# Fitting an antibody to a helix-turn-helix protein

A surface that mixes hydrophobic and polar groups poses a chemical problem: burying the former is favorable, but stripping water from the latter has a cost. This site, on a helix-turn-helix protein from Jatrophihabitans sp. GAS493, presented both kinds to an antibody Fv.

Target: MTTMTESPTVDLDQAAAICGVSKATIRKWVQRQHIRRLPGGRYDVHELLHWIDTRDPDALFARAGIAMRDRP

Starting Fv: VH: EVQLQESGPSLVKPSQTLSLTCSVTGDSIDNGIWNWIRKFPGNKLEYMGYIILFDVTHYNPSLESRISITRDTSKNQYYLQLNSVTTEDTATYFCARSRRRNEAMYWGQGTTLTVSS VL: QAVVTQESALTTSPGETVTLTCRSSTGAVTGDHFANWVQEKPDHLFTGLIGGTSYRAPGVPARFSGSLIGDKAALTITGAQTEDEAIYFCALWYSGIWVFGGGTKLTVL

Co-folded model of the target and the binder:
Amino acid sequence: MTTMTESPTVDLDQAAAICGVSKATIRKWVQRQHIRRLPGGRYDVHELLHWIDTRDPDALFARAGIAMRDRP
Amino acid sequence: EVQLQESGPSLVKPSQTLSLTCSVTGDSIDNGIWNWIRKFPGNKLEYMGYIILFDVTHYNPSLESRISITRDTSKNQYYLQLNSVTTEDTATYFCARSRRRNEAMYWGQGTTLTVSS
Amino acid sequence: QAVVTQESALTTSPGETVTLTCRSSTGAVTGDHFANWVQEKPDHLFTGLIGGTSYRAPGVPARFSGSLIGDKAALTITGAQTEDEAIYFCALWYSGIWVFGGGTKLTVL
């Protein structure tokens, strides 16, 4: 079967702007293995969107007690 | 309240390029995922693709050779271009916005485009 | 390519509870498909009802709810009303695109 179309990628500045967070926060997400840093300092847009959906404020409140969710 | 309004010609000839505009009010097109969806005669829906900040796009593989989605932030508009149309491209075309995938999409009113000689 | 399947038609009566389902050809529907439900009324009036499986859009009546039931996404209308007569589409997210079901025509008699 034909492979699906590859997800678009962005650099660190673009990833931060798309996600509405600081570059430091993107780096922390990589460190905590929530998202991957790809070759050339690229980030998968669909992976970023998936992680943002997981960090929805309603979902974050349901996960009460997760220390890092208040300070991404 | 965000509002989306499709506009463009209602008739295009085979082999030509279909071009549609989505005019957005109530929010900036820098915020969210801006989609094109079409509904064929017979009530079948097809997702066409999206554009987001920095002109990052993603297209349905079935259309990738023919589709282009672009935007103009100064007019708060985004656009659909579909090349080499055939009668099978006759459909009602919708623009739609979601800010994230866990949010229901907000749909425009739709515009019907017929491809005919 | 994934296929999303819905009941073609369902009939209910005012005050009854009806459940519409949304099946994926690739396996069980999960939260990672972000099931979306949209209502179509005459003259191409599309209203987003539910996103992310269960999140109701602002202004959508509380009688509409979304869930996962077994391997499917489900839209439940608790206490159906005559104005709920419409076509209901679900959409599932597959790595960058939405795939829509064929729609369910709901008749309320």

The target's helices offered nonpolar Ala17, Ile18 and Leu49 alongside His46, His50 and Asp53, while a loop supplied Thr5 and Pro8. Numbering is sequential along each chain, rather than an antibody scheme. All structures were modeled, so every binding effect is a prediction rather than a measurement.

## 1. Light-chain Asp32→Gln

The light-chain Asp32→Gln mutant was predicted to grip the target about as tightly as the starting design. Both side chains rested against target His50, although the pose shifted. The starting design remained the running best.

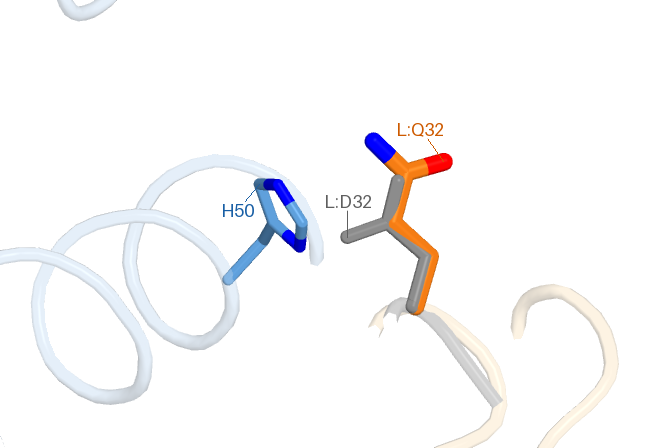
Light-chain Asp32→Gln beside target His50, with the old binder overlaid on the new pose (old side chain gray, new orange, target blue). Each close-up shows one of several predicted models, with close polar atoms joined by dashes; the description keeps to bonds found in a majority of the models.

## 2. Heavy-chain Arg99→Leu, light-chain Tyr55→Asn

The modeled complex bearing heavy-chain Arg99→Leu and light-chain Tyr55→Asn was likely tighter than with the running best. Neither position touched the target consistently, before or after, and heavy-chain Ile33 lost its packing against target Leu49, so the contacts did not explain the gain. Both substitutions were kept.

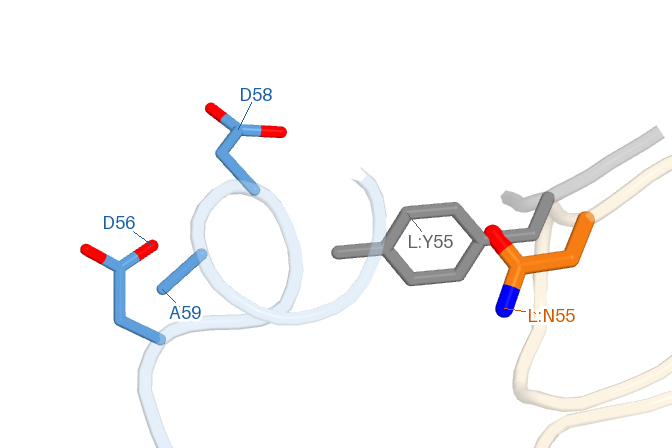
Light-chain Tyr55→Asn with target Asp56, Asp58 and Ala59.

## 3. Heavy-chain Arg100→Gln, light-chain Asp32→Ser

The predicted outcome of heavy-chain Arg100→Gln with light-chain Asp32→Ser was a loss of engagement. Despite lying near like-charged target Arg55, the arginine had hydrogen-bonded to the target's Ile52 backbone and packed against its Asp53. The aspartate had hydrogen-bonded to target His50. Both shorter replacements only grazed the target, so either could have been responsible, and neither was kept.

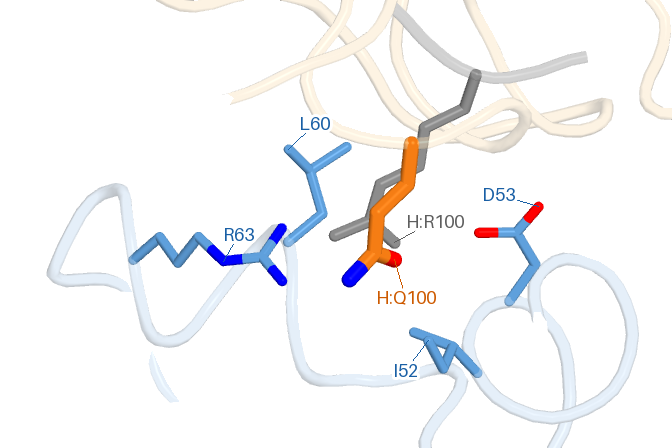
Heavy-chain Arg100→Gln with target Ile52, Asp53 and Arg63.

## 4. Heavy-chain Arg101→Leu

Swapped into the running best, heavy-chain Arg101→Leu boosted predicted binding. Leucine gave up arginine's salt bridge to target Asp53 and hydrogen bond to the target Leu49 backbone, but packed against both residues and preserved its own backbone's hydrogen bond to Asp53.

Heavy-chain Arg100 took over the salt bridge, and heavy-chain Ile33 regained contact with target Leu49. A nonpolar side chain probably suited this spot because a neighbor could supply the charge. The substitution was kept.

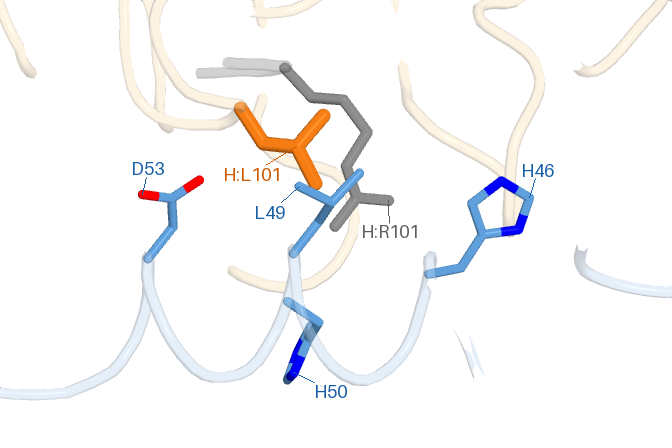
Heavy-chain Arg101→Leu with target Leu49, His50 and Asp53.

## 5. Heavy-chain Asp27→Lys, Leu53→Arg

The form carrying heavy-chain Asp27→Lys and Leu53→Arg was predicted to grip less tightly and was dropped. Position 27 made no lasting contact either way. Leucine had covered target Ala17 and Ile18, which arginine scarcely met, suggesting that charge suited this nonpolar patch poorly, although the substitutions were not separated.

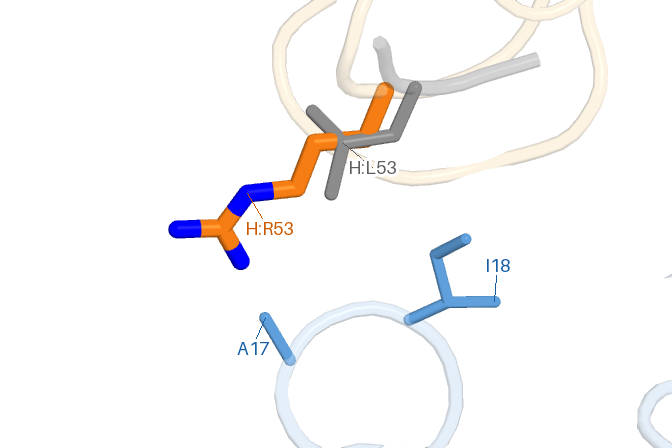
Heavy-chain Leu53→Arg with target Ala17 and Ile18.

## 6. Heavy-chain His58→Lys

The complex bearing heavy-chain His58→Lys was predicted to be far looser than with the running best. Histidine had lain against target Pro8 and His46. In a shifted pose, lysine gained a salt bridge to target Glu6 and a hydrogen bond to its backbone, but lost Pro8. The new polar links apparently could not replace ring packing, and histidine stayed.

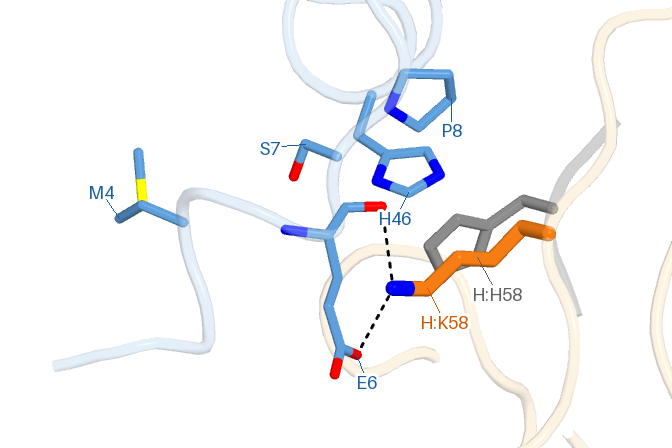
Heavy-chain His58→Lys with target Glu6, Pro8 and His46.

## 7. Heavy-chain Tyr50→Ser, Ile52→Glu

The computed outcome of heavy-chain Tyr50→Ser with Ile52→Glu was a large loss, and both were discarded. Tyrosine had packed against and hydrogen-bonded to target His46, while isoleucine had met target Ile18. The mutant could not be placed reliably, so removing a ring and bringing charge to a hydrophobic contact remained only possible causes.

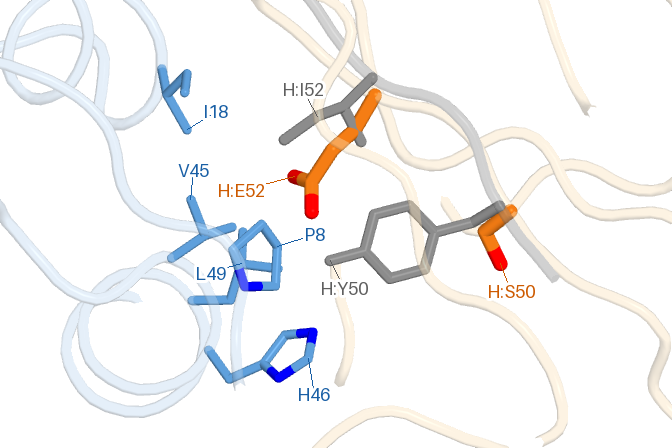
Heavy-chain Tyr50→Ser and Ile52→Glu, overlaid on the earlier pose, with target Ile18 and His46.

## 8. Heavy-chain Val56→Phe, Leu101→Gln

Introduced together, heavy-chain Val56→Phe and Leu101→Gln severely impaired predicted binding. Valine had contacted target Pro8, and leucine target Leu49 and Asp53. No trustworthy pose emerged to show whether added bulk at one site or polarity at the other was responsible. Neither was retained.

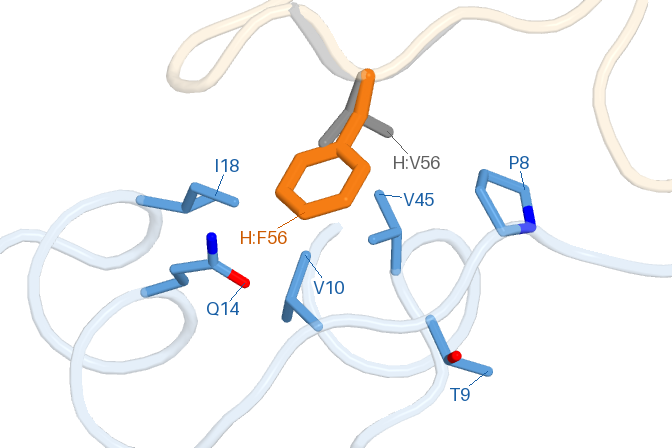
Heavy-chain Val56→Phe, overlaid on the earlier pose, with target Pro8, Val10 and Val45.

## 9. Heavy-chain His58→Tyr, Glu103→Ser

The mutant with heavy-chain His58→Tyr and Glu103→Ser was predicted to hold the target more tightly. Tyrosine preserved the packing against target Pro8 and His46 and also reached target Thr5, touching it and hydrogen-bonding to its backbone. Position 103 had no stable contact in either form. The longer aromatic side chain offered a plausible explanation, though removing the glutamate may also have helped. Both were carried forward.

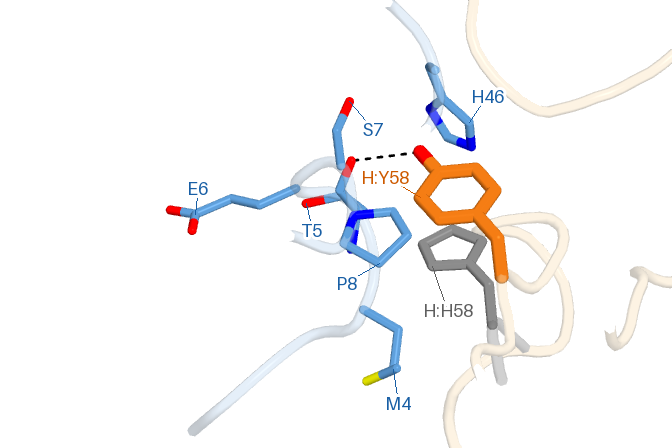
Heavy-chain His58→Tyr with target Thr5, Pro8 and His46.

## 10. Heavy-chain Leu99→Lys, light-chain Phe34→Tyr

The modeled complex bearing heavy-chain Leu99→Lys and light-chain Phe34→Tyr was about as tight as with the running best, which stood. Position 99 still lacked steady contact. Tyrosine added hydrogen bonding to target His50 but lost phenylalanine's contact with target Thr54, and light-chain Asp32 lost its bond to His50. These changes may have canceled out.

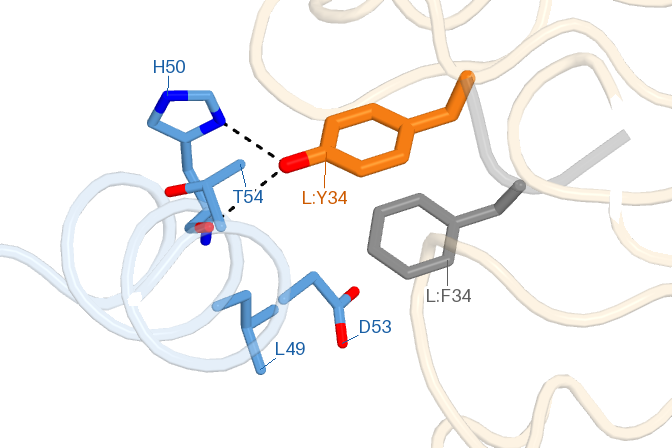
Light-chain Phe34→Tyr with target His50, Asp53 and Thr54.

## 11. Heavy-chain Phe54→Leu, Val56→Ala

The predicted result of heavy-chain Phe54→Leu with Val56→Ala was a large loss of engagement. Phenylalanine had spanned target Gln14, Ala17 and Ile18, and valine had met target Pro8. Smaller side chains presumably covered less hydrophobic surface, but the mutant's placement was too uncertain to tell. Both were rejected.

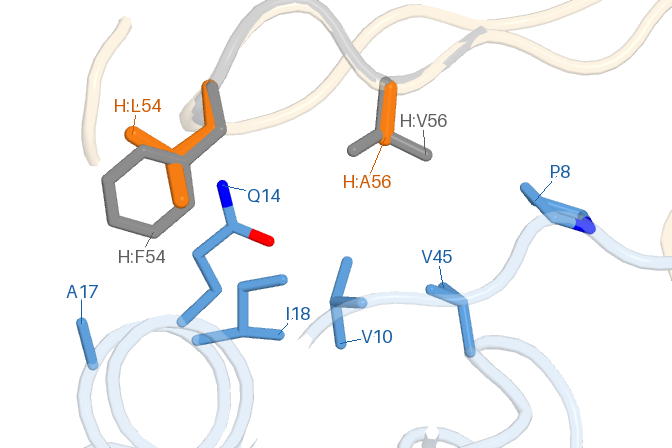
Heavy-chain Phe54→Leu and Val56→Ala, overlaid on the earlier pose, with target Pro8, Gln14, Ala17 and Ile18.

## 12. Heavy-chain Tyr50→Glu

Placed in the running best, heavy-chain Tyr50→Glu greatly weakened predicted binding. Glutamate still hydrogen-bonded to target His46 but no longer packed against it, and heavy-chain Tyr58 lost its bond to target Thr5. New packing of light-chain Trp93 against target His46 did not compensate. The ring seemed to provide something a hydrogen bond alone could not, and tyrosine stayed.

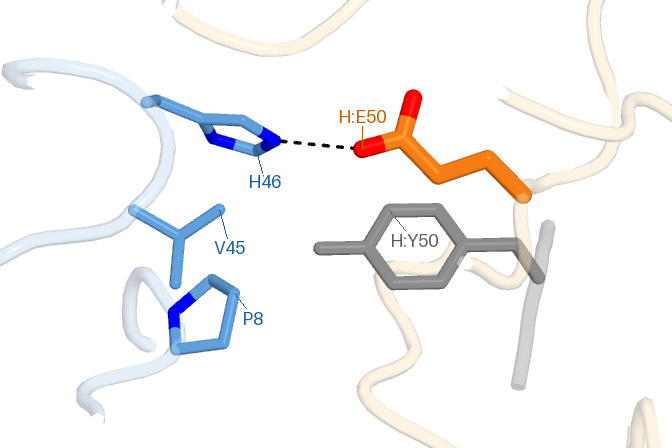
Heavy-chain Tyr50→Glu with target Pro8, Val45 and His46.

## 13. Heavy-chain Arg100→His, Asn102→His

The form with heavy-chain Arg100→His and Asn102→His was predicted to grip less tightly and was set aside. Both original residues had packed against target Asp53, which the histidines merely brushed in a shifted pose. Histidine is usually neutral, and losing arginine's salt bridge probably contributed.

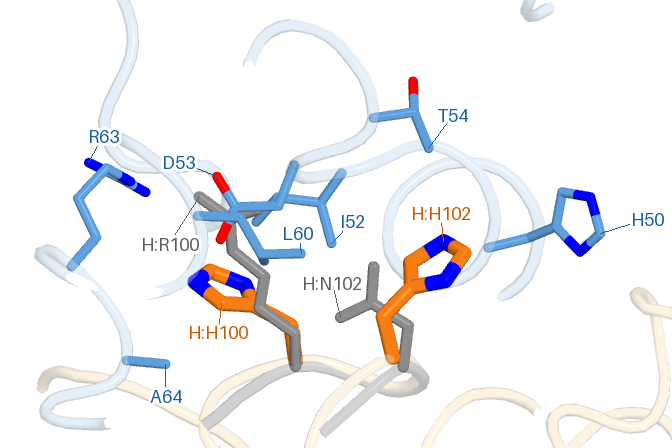
Heavy-chain Arg100→His and Asn102→His with target Ile52, Asp53 and Leu60, the old binder overlaid on the new pose.

## 14. Heavy-chain Tyr59→Arg, light-chain Gly96→Asp

The complex bearing heavy-chain Tyr59→Arg and light-chain Gly96→Asp was computed to be looser, so neither was adopted. Before and after, position 59 lacked steady contact and position 96 only skimmed target His46. Heavy-chain Tyr58 lost its hydrogen bond to target Thr5, suggesting an indirect effect.

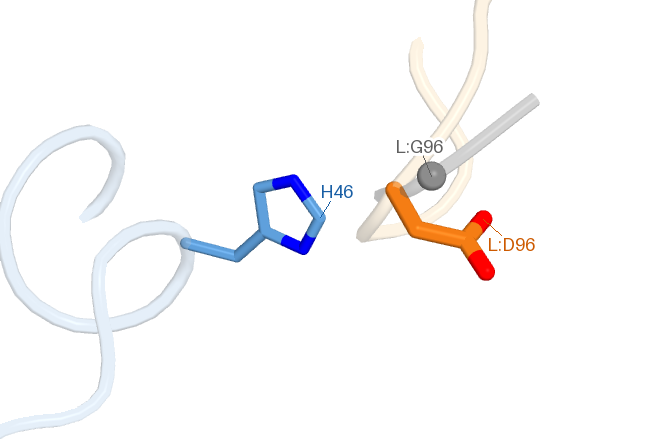
Light-chain Gly96→Asp with target His46.

## 15. Heavy-chain Tyr50→Gln, Asn102→His

For predicted engagement, heavy-chain Tyr50→Gln with Asn102→His was a loss. Histidine maintained asparagine's packing against target Asp53. Glutamine, like glutamate earlier, kept the hydrogen bond to target His46 without the packing, again implicating the missing ring. Heavy-chain Val56 gained contact with target Val45, and light-chain Trp93 with target His46, but the running best stood.

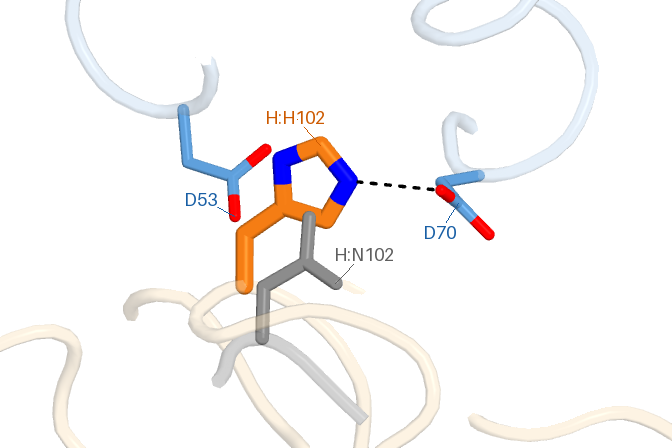
Heavy-chain Asn102→His with target Asp53 and Asp70.

## 16. Heavy-chain Ala104→Pro

Swapped into the running best, heavy-chain Ala104→Pro left predicted binding essentially unaltered. Neither residue made sustained contact, and although heavy-chain Arg100 gained packing against target Ile52, proline was not kept.

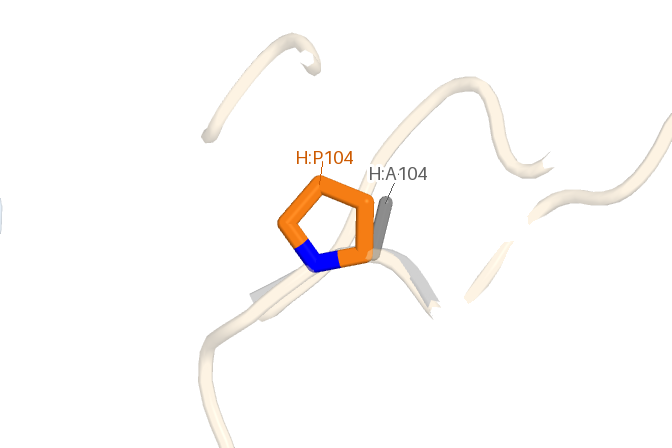
Heavy-chain Ala104→Pro, the old binder overlaid on the new pose, with no target residue near enough to draw.

## 17. Heavy-chain Tyr58→Lys, Tyr59→Gly

The mutant with heavy-chain Tyr58→Lys and Tyr59→Gly was predicted to grip less tightly and was dropped. Lysine retained contact with target His46 but lost target Thr5 and Pro8, consistent with a preference for a ring here. Position 59 again lacked steady contact, although glycine could have loosened the loop.

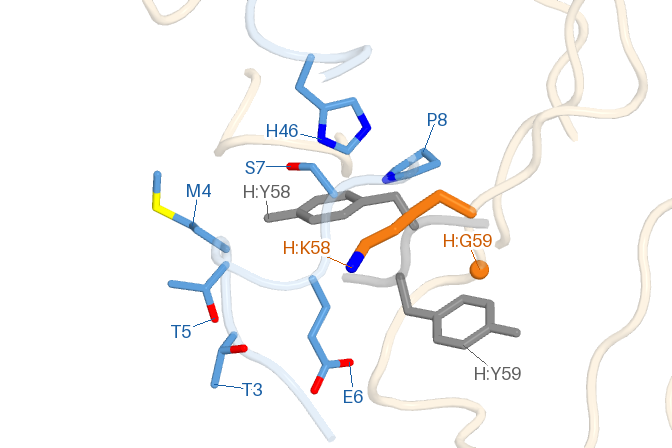
Heavy-chain Tyr58→Lys and Tyr59→Gly with target Thr5, Pro8 and His46.

## What this target wants from a binder

The overall best design combined heavy-chain His58→Tyr, Arg99→Leu, Arg101→Leu and Glu103→Ser with light-chain Tyr55→Asn. Its interface was modeled with confidence, and its predicted binding was far better than the starting design's.

Final Fv: VH: EVQLQESGPSLVKPSQTLSLTCSVTGDSIDNGIWNWIRKFPGNKLEYMGYIILFDVTYYNPSLESRISITRDTSKNQYYLQLNSVTTEDTATYFCARSLRLNSAMYWGQGTTLTVSS VL: QAVVTQESALTTSPGETVTLTCRSSTGAVTGDHFANWVQEKPDHLFTGLIGGTSNRAPGVPARFSGSLIGDKAALTITGAQTEDEAIYFCALWYSGIWVFGGGTKLTVL

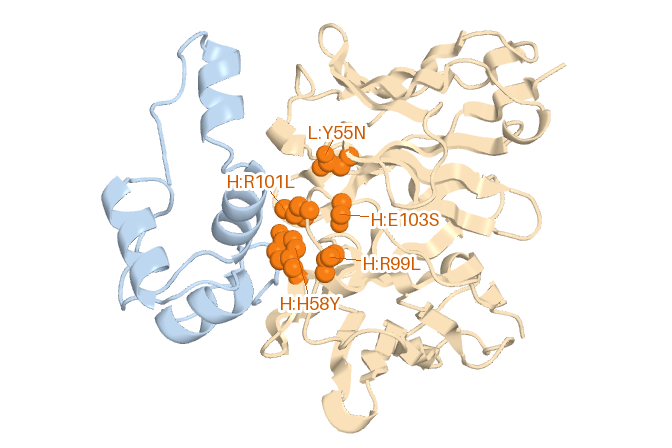
The final complex, with the target pale blue, the binder pale orange and side chains that differ from the start as orange spheres.

The predictions favored an interface carried mainly by the heavy chain. Its Tyr50 and Tyr58 set hydrogen-bonding aromatic side chains against target His46, while its nonpolar Ile52, Leu53, Phe54 and Val56 covered target Ala17, Ile18 and Pro8. Heavy-chain Leu101 supplied hydrophobic packing at target Leu49, leaving positively charged heavy-chain Arg100 to pair with target Asp53. Light-chain Asp32 and Phe34, beside target His50, appeared to tolerate similar side chains.

The predictions disfavored replacing the rings at heavy-chain positions 50 and 58 with flexible polar or charged side chains, even ones that formed hydrogen bonds. Less certainly, because those substitutions came in pairs, they also argued against shrinking or charging the nonpolar cluster and against removing heavy-chain Arg100.